# Mutating a minibinder against a Vibrio anguillarum LysR regulator

The target was a LysR family transcriptional regulator from Vibrio anguillarum.

Target sequence, possibly one domain of the protein: MNLRSIDLNLLTILEKLLIHKHISQAAQVLNMSQPAVSRALMRLREQFGDPLLVKVKNEYRLTVKGERLYSELEISLNTIRHMLVDDEFDPQQYSGVFTIGAWDFEMMM

Starting binder: SEEELQIKKAEEIIEIFKKLKDNSSKEEKAKAFKEALSLFTSDESKVKAYGKEAADMSAEEVKKFFYYTLYDEYGFTLITLEEALELMNQ

Folding the sequences together gives this model.
């Protein structure tokens, strides 16, 4: 399998399926119909050659490959999302810097 | 018994999907999916939405899609995908 054979839109759907482990919940978050998400999961299973998500005793669990894909996909998609938006000031990301600055002010006092 | 009920539904589903051919129309594929799914739910809006999605698939994809719909949504696990396709493609 190579990058050209993968539908990147399927990867965003896969992320939500692996997070929520429920087709209905993934569909709700994605603003997609349940059958559309079900079809996407069928295609993902074919592309990766693995069930990815299985039902055991009425509980959904990730396969070993599903777990591996989830950890790798989270990193990769976040990198891509960062590439696609303008840089912005994020107060939470810079809270450590402001805290350090406040600390320095207090120490000088 | 619950197992006997599931076997009867499975037999009905197999008969529904055996009628689908490579040249089946979008309407025939949607109808087959809706009839089969209606054995498991009375939610008409869900049945209609799934039928619409199935209409755009090949006949073979519709059969796989139905198997996975039961597996993922309703806990159908009596037979494997390969066994189901073998029966549906007779």
């Amino acid at each position: 399998m190579n990058l050209r054979s993968i539908d990147l839109n399927l990867l965003t759907i896969l992320e939500k399926l692996l997070i929520h482990k429920h087709i209905s919940q993934a569909a709700q978050v994605l603003n997609m119909s349940q059958p559309a998400v079900s079809r996407a999961l069928m295609r993902l299973r074919e592309q990766f050659g693995d069930p990815l998500l299985v039902k055991v005793k009425n509980e959904y669990r990730l396969t070993v490959k599903g777990e591996r894909l989830y950890s790798e996909l989270e990193i990769s998609l976040n990198t891509i999302r960062h590439m696609l938006v303008d840089d912005e000031f994020d107060p939470q990301q810079y809270s450590g810097v402001f805290t350090i600055g406040a600390w320095d002010f207090e120490m000088m006092m | 018994s619950e197992e006997e009920l599931q076997i009867k539904k499975a037999e009905e589903i197999i008969e529904i999907f055996k009628k689908l051919k490579d040249n089946s129309s979008k309407e025939e594929k949607a109808k087959a999916f809706k009839e089969a799914l209606s054995l498991f739910t009375s939610d008409e809006s869900k049945v209609k939405a799934y039928g619409k999605e199935a209409a755009d698939m090949s006949a073979e994809e519709v059969k796989k899609f139905f198997y996975y719909t039961l597996y993922d949504e309703y806990g159908f696990t009596l037979i494997t995908l390969e066994e189901a396709l073998e029966l549906m493609n007779q």

The structures and binding effects described here were all computed, not measured.

## Round 1

Y68->M + Y71->E was strongly disfavored by the calculation, so the starting design stayed. Y68, in the binder's fourth helix, had rested against target M42 and R45. Methionine kept those neighbors and also reached target S38, while glutamate at 71 lost the tyrosine's faint contact with target R45, V54 and K55. Flat rings may suit this surface better than flexible chains, though either mutation could have been responsible.

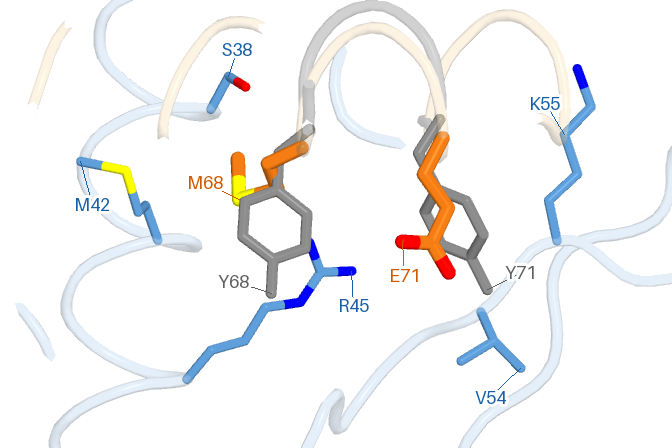
Y68->M + Y71->E near target S38, M42, R45, V54 and K55, with old side chains in gray, new ones in orange and target residues in blue. These views use one predicted model apiece and draw its polar contacts as dashes; some don't hold up in repeat predictions, and the text doesn't count them.

## Round 2

With E53->W + E61->T + E73->T, predicted affinity was much lower, and the variant was dropped. The binder could no longer be placed reliably on the target. E53, in its third helix, had lain against target P35, A36 and R39 and formed a salt bridge with that arginine, whereas E61 and E73 only grazed the surface. Replacing the bridging acid with a bulky, neutral ring was the likeliest cause.

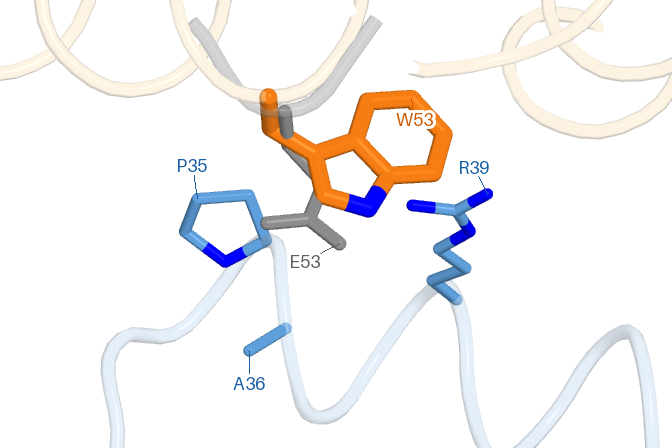
E53->W beside target P35, A36 and R39, with the variant laid onto the earlier design's pose.

## Round 3

F65->M + Y71->H was expected to hurt and was not kept. F65, in the binder's fourth helix, had covered target P35, S38 and R39, but methionine reached only R39. Histidine at 71 just brushed target K55. Binder E61 gained contact with target M42, which apparently did not make up for losing the broad face of the phenylalanine.

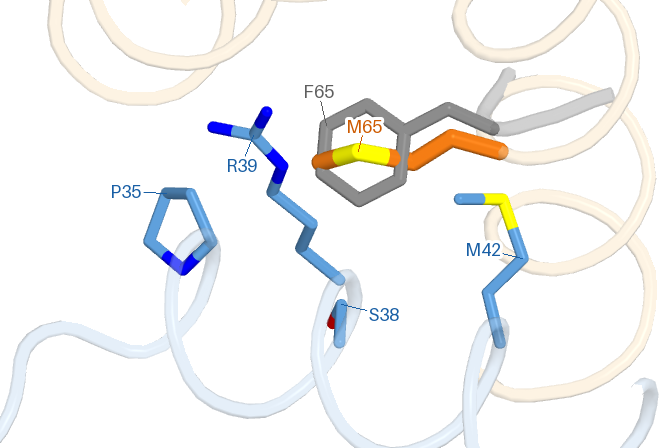
F65->M among target P35, S38, R39 and M42.

## Round 4

The calculation heavily disfavored E53->D + E73->K, leaving the starting design in place. No dependable model of the complex emerged. Aspartate preserved the charge at binder position 53 but was one carbon shorter, perhaps too short to pair with target R39 while lying against P35 and A36. The lysine at 73 also put a positive charge near target K55, so length alone could not be blamed.

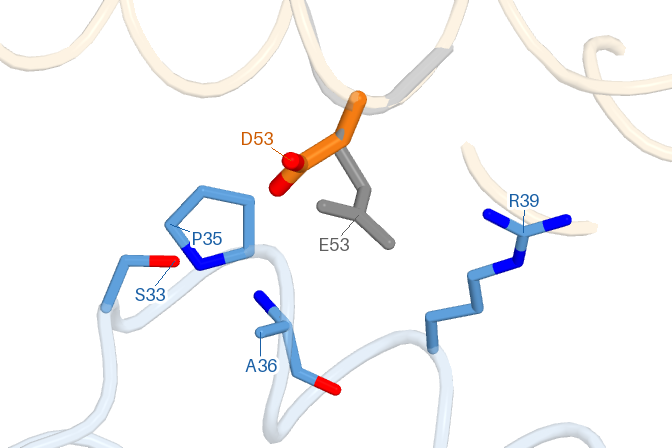
E53->D near target S33, P35, A36 and R39, with the variant overlaid on the earlier design's pose.

## Round 5

Predicted affinity was lower for Y71->F + D72->E + E73->Q, and these mutations in the binder's fourth helix were set aside. D72 had touched target I23, formed a salt bridge with R45 and made a backbone hydrogen bond to Y60. Glutamate retained all of that, adding contact with target L41 and a hydrogen bond to S38. Binder F71 settled against target R45 and V54, and Q73 made a backbone hydrogen bond to K55. The interface looked richer, so the contacts did not explain the result.

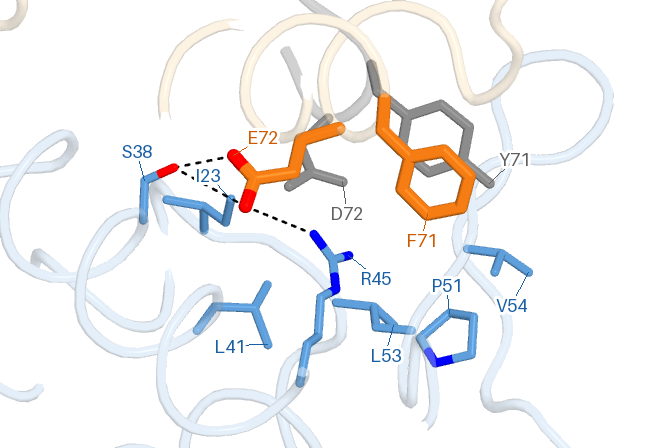
D72->E + Y71->F with target I23, S38, L41, R45 and V54 among the surrounding residues.

## Round 6

Y50->F + D56->F + F65->D was expected to hurt badly and was discarded. The bound arrangement became uncertain. Binder Y50 had leaned on target Q34 and P35 and hydrogen-bonded to S38 through a hydroxyl that phenylalanine lacks. D56 had only skimmed target R39. The most drastic change was probably at 65, where a small charged group, costly to strip of water, replaced the ring over target P35.

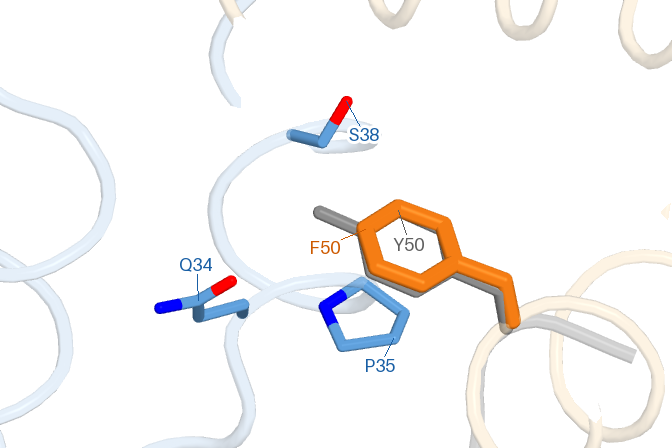
Y50->F next to target Q34, P35 and S38.

## Round 7

For E53->Q + K64->Q, predicted affinity was far lower, and the starting design remained the best so far. The calculation found no trustworthy binding position. Binder E53 had paired with target R39, and K64, in the fourth helix, with target E46. Glutamine can still hydrogen-bond but has no charge, so both salt bridges were removed together. That suggested a need for complementary charges, without showing which pair mattered more.

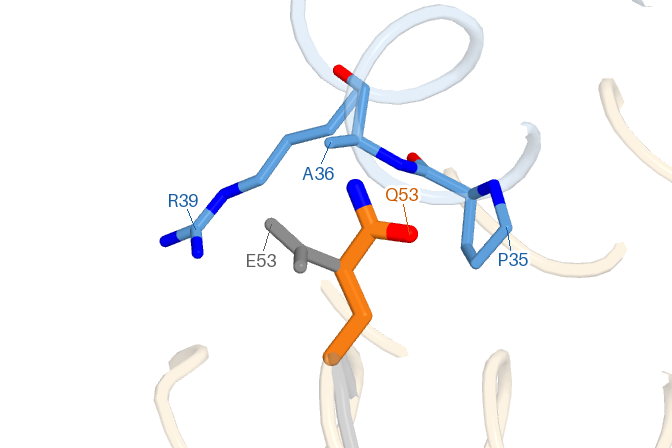
E53->Q by target P35, A36 and R39, with the variant superimposed on the earlier design's pose.

## Round 8

M57->E + F65->H + E73->K was strongly disfavored by the calculation and went no further. Again the complex could not be modelled with confidence. M57, in a binder loop, had lain against target R39, as had F65. Making both more polar may have weakened the nonpolar cover along that arginine's side chain, and binder K73 may also have been repelled by target K55.

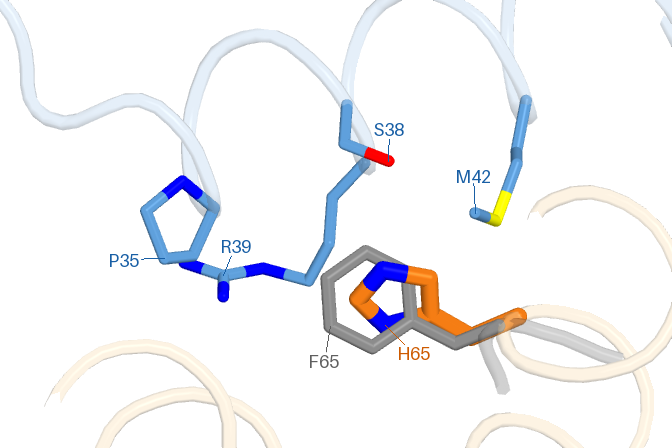
F65->H alongside target P35, S38, R39 and M42.

## Round 9

I13->A + E86->A was favored by the calculation, and the variant became the best design so far. Position 13 lay in the binder's first helix and 86 in its fifth, and neither had lasting contact with the target before or after. Alanine sits comfortably in helices, so an effect on the binder's own fold was possible, but these residues' contacts offered no explanation. Both alanines were carried forward.

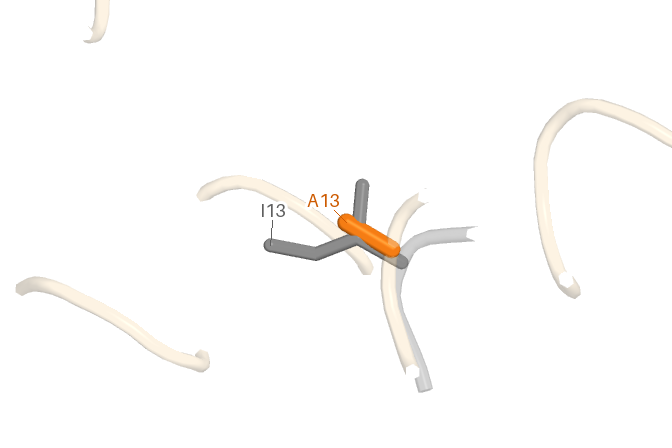
I13->A, with no target residue close enough to be drawn.

## Round 10

M57->D + D72->Y was expected to hurt considerably, so the round 9 design stayed. Binder D57 traded the methionine's packing for a salt bridge with target R39. Y72 kept the backbone hydrogen bond to target Y60 and lay against that residue, but gave up I23 and the salt bridge with R45. Elsewhere, binder E61 came near the like-charged target E46, and binder E73 lost a hydrogen bond to target Q34. The new salt bridge seemingly could not offset these changes.

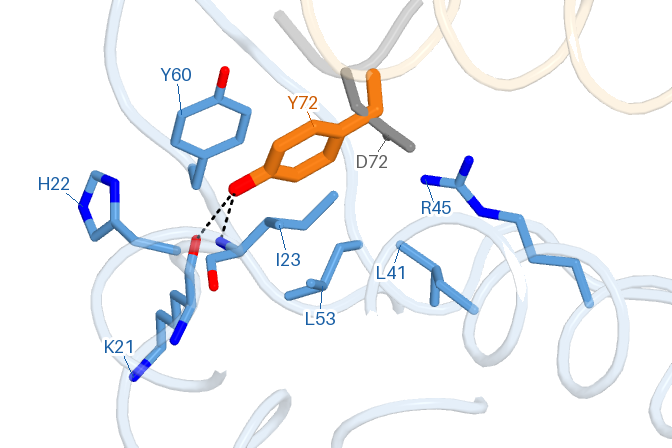
D72->Y surrounded by target residues including I23, L41, R45 and Y60.

## Round 11

Predicted affinity was much lower with E53->I + K64->R + Y68->P, which was rejected. No convincing complex was found. Arginine preserved the charge that binder K64 had offered target E46, but isoleucine at 53 could not form a salt bridge with target R39. Proline at 68 removed the ring from target M42 and R45 and, lacking a backbone NH, risked distorting the binder's fourth helix.

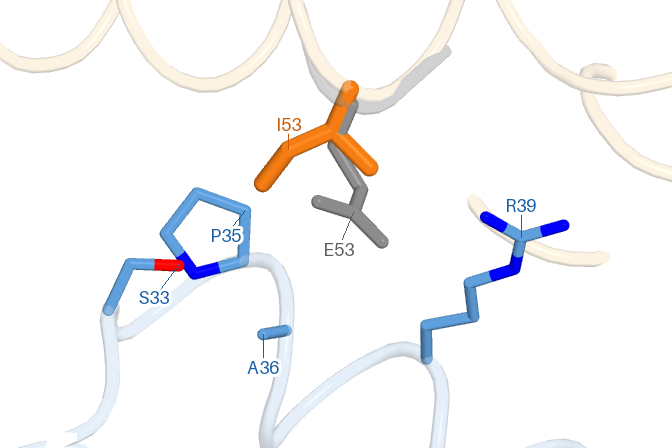
E53->I near target S33, P35, A36 and R39, with the variant placed on the earlier design's pose.

## Round 12

The calculation strongly disfavored E53->K + Y71->H, and the best design so far was unchanged. The binder had no reliable placement. Lysine at 53 would have presented a positive charge to target R39, turning attraction into repulsion. Histidine at 71 replaced a tyrosine that, in the round 9 design, sat against target R45 and V54. The charge reversal was the stronger suspect, since the placement had survived H71 in round 3.

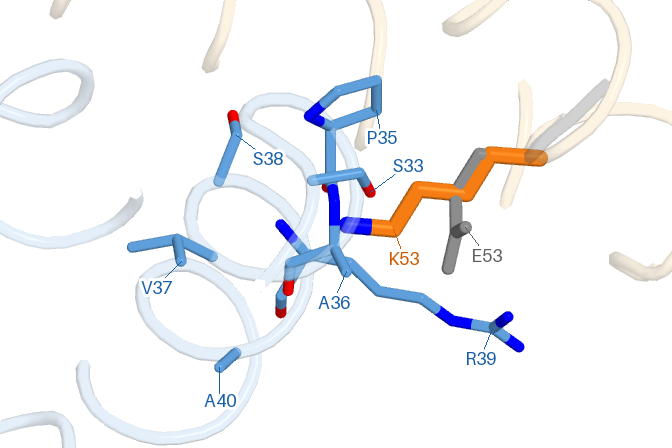
E53->K near target P35, A36, S38 and R39, with the variant laid over the earlier design's pose.

## Round 13

Q6->L + Y50->W + L78->G was expected to help, and all three mutations joined the two alanines in the best design so far. Binder positions 6, in the first helix, and 78, in a loop, stayed clear of the target. W50 lay against target Q34 and P35, as the tyrosine had, and by round 9 that tyrosine no longer had a hydrogen bond to S38 to lose. Binder E73 did lose its hydrogen bond to target Q34. The larger ring may have covered the proline better, but the gain could not be assigned to any one mutation.

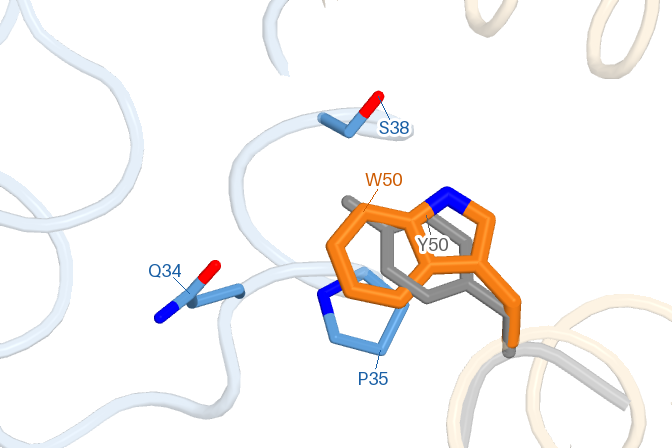
Y50->W beside target Q34, P35 and S38.

## Round 14

With K64->A + Y68->M + G75->Q, predicted affinity was far lower, so the round 13 design was retained. The model of the complex became unreliable. Alanine removed the binder's salt bridge to target E46, and methionine replaced the ring on target M42 and R45. Glutamine at 75 also added bulk to a binder loop that only brushed target K55. M68 had still allowed a defined complex in round 1, so the other mutations may have added to the damage.

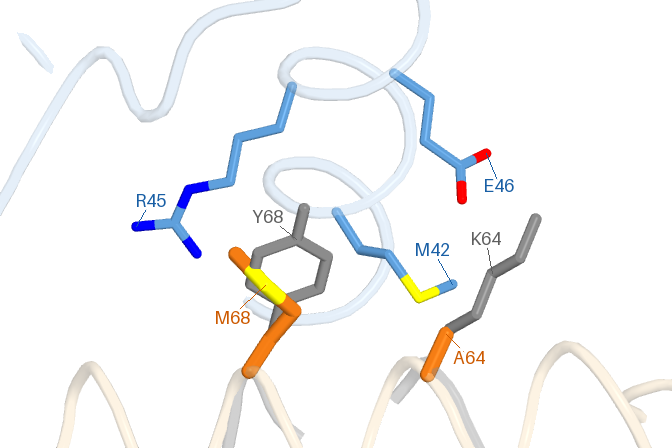
Y68->M + K64->A near target M42, R45 and E46, with the variant set on the earlier design's pose.

## Round 15

D72->M + E73->D was expected to hurt substantially and was not adopted. Binder M72 touched target I23 and Y60 and kept the backbone hydrogen bond to Y60, but had no charge for R45. D73 lost the backbone hydrogen bond that E73 had been making to target K55. Binder E61 gained a salt bridge with target R43, yet as in round 10, a bridge elsewhere did not appear to replace the one to R45.

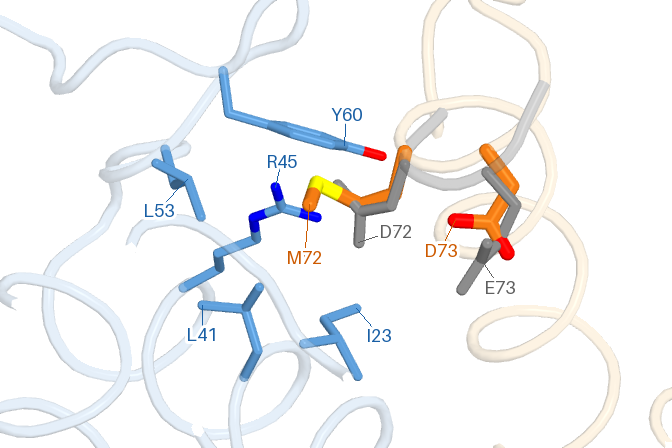
D72->M + E73->D with target I23, L41, R45, L53 and Y60.

## Round 16

M57->L + E61->A + D72->N was heavily disfavored by the calculation and was dropped. Binder L57 still lay against target R39, and position 61 remained marginal. N72 kept its contacts with target I23 and Y60, but its salt bridge with R45 became a hydrogen bond. Because asparagine is nearly the same shape as aspartate, this pointed to the charge at 72, although the other mutations may have contributed.

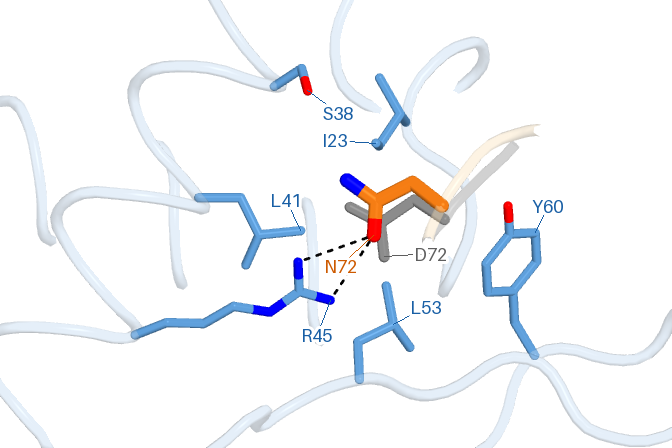
D72->N amid target I23, S38, L41, R45, L53 and Y60.

## The best design

The round 13 design was the best overall, carrying Q6->L + I13->A + Y50->W + L78->G + E86->A. Its predicted affinity was much higher than that of the starting design, and its interface was modelled with confidence. Only one of the mutated positions, 50, touched the target.

Final binder: SEEELLIKKAEEAIEIFKKLKDNSSKEEKAKAFKEALSLFTSDESKVKAWGKEAADMSAEEVKKFFYYTLYDEYGFTGITLEEALALMNQ

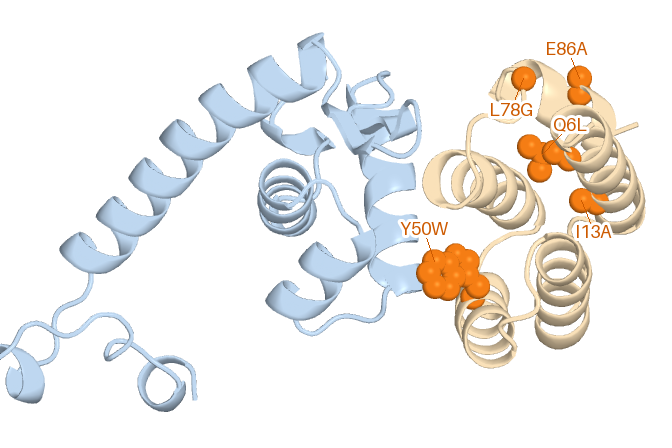
The whole final complex, with the target in pale blue, the binder in pale orange and side chains that differ from the start as orange spheres.

## What this target wants from a binder

The predictions favored charged partners along the target helix bearing R39, R45 and E46: binder E53 for R39, D72 for R45 and K64 for E46. Every variant that replaced E53, even with aspartate, lost its reliable placement. At 72, the variants with neutral residues fared far worse, and the one with glutamate fell less steeply. Mutations always came in groups, so these preferences were inferred from recurring patterns.

Around those charges, the predictions favored large aromatic side chains: binder W50 on target Q34 and P35, F65 across P35, S38, R39 and M42, Y68 on M42 and R45, and Y71 on R45 and V54. Binder M57 added nonpolar contact with target R39, while backbone hydrogen bonds joined binder D72 to target Y60 and binder E73 to target K55.

The changes to avoid, by these calculations, were neutralizing or reversing the paired charges, replacing the rings at 65 and 68 with flexible or polar side chains, and putting proline in the fourth helix. Extra contacts alone were no guarantee of higher predicted affinity. The favored variants kept the salt bridges and an aromatic ring at 50, and made their other changes away from the interface.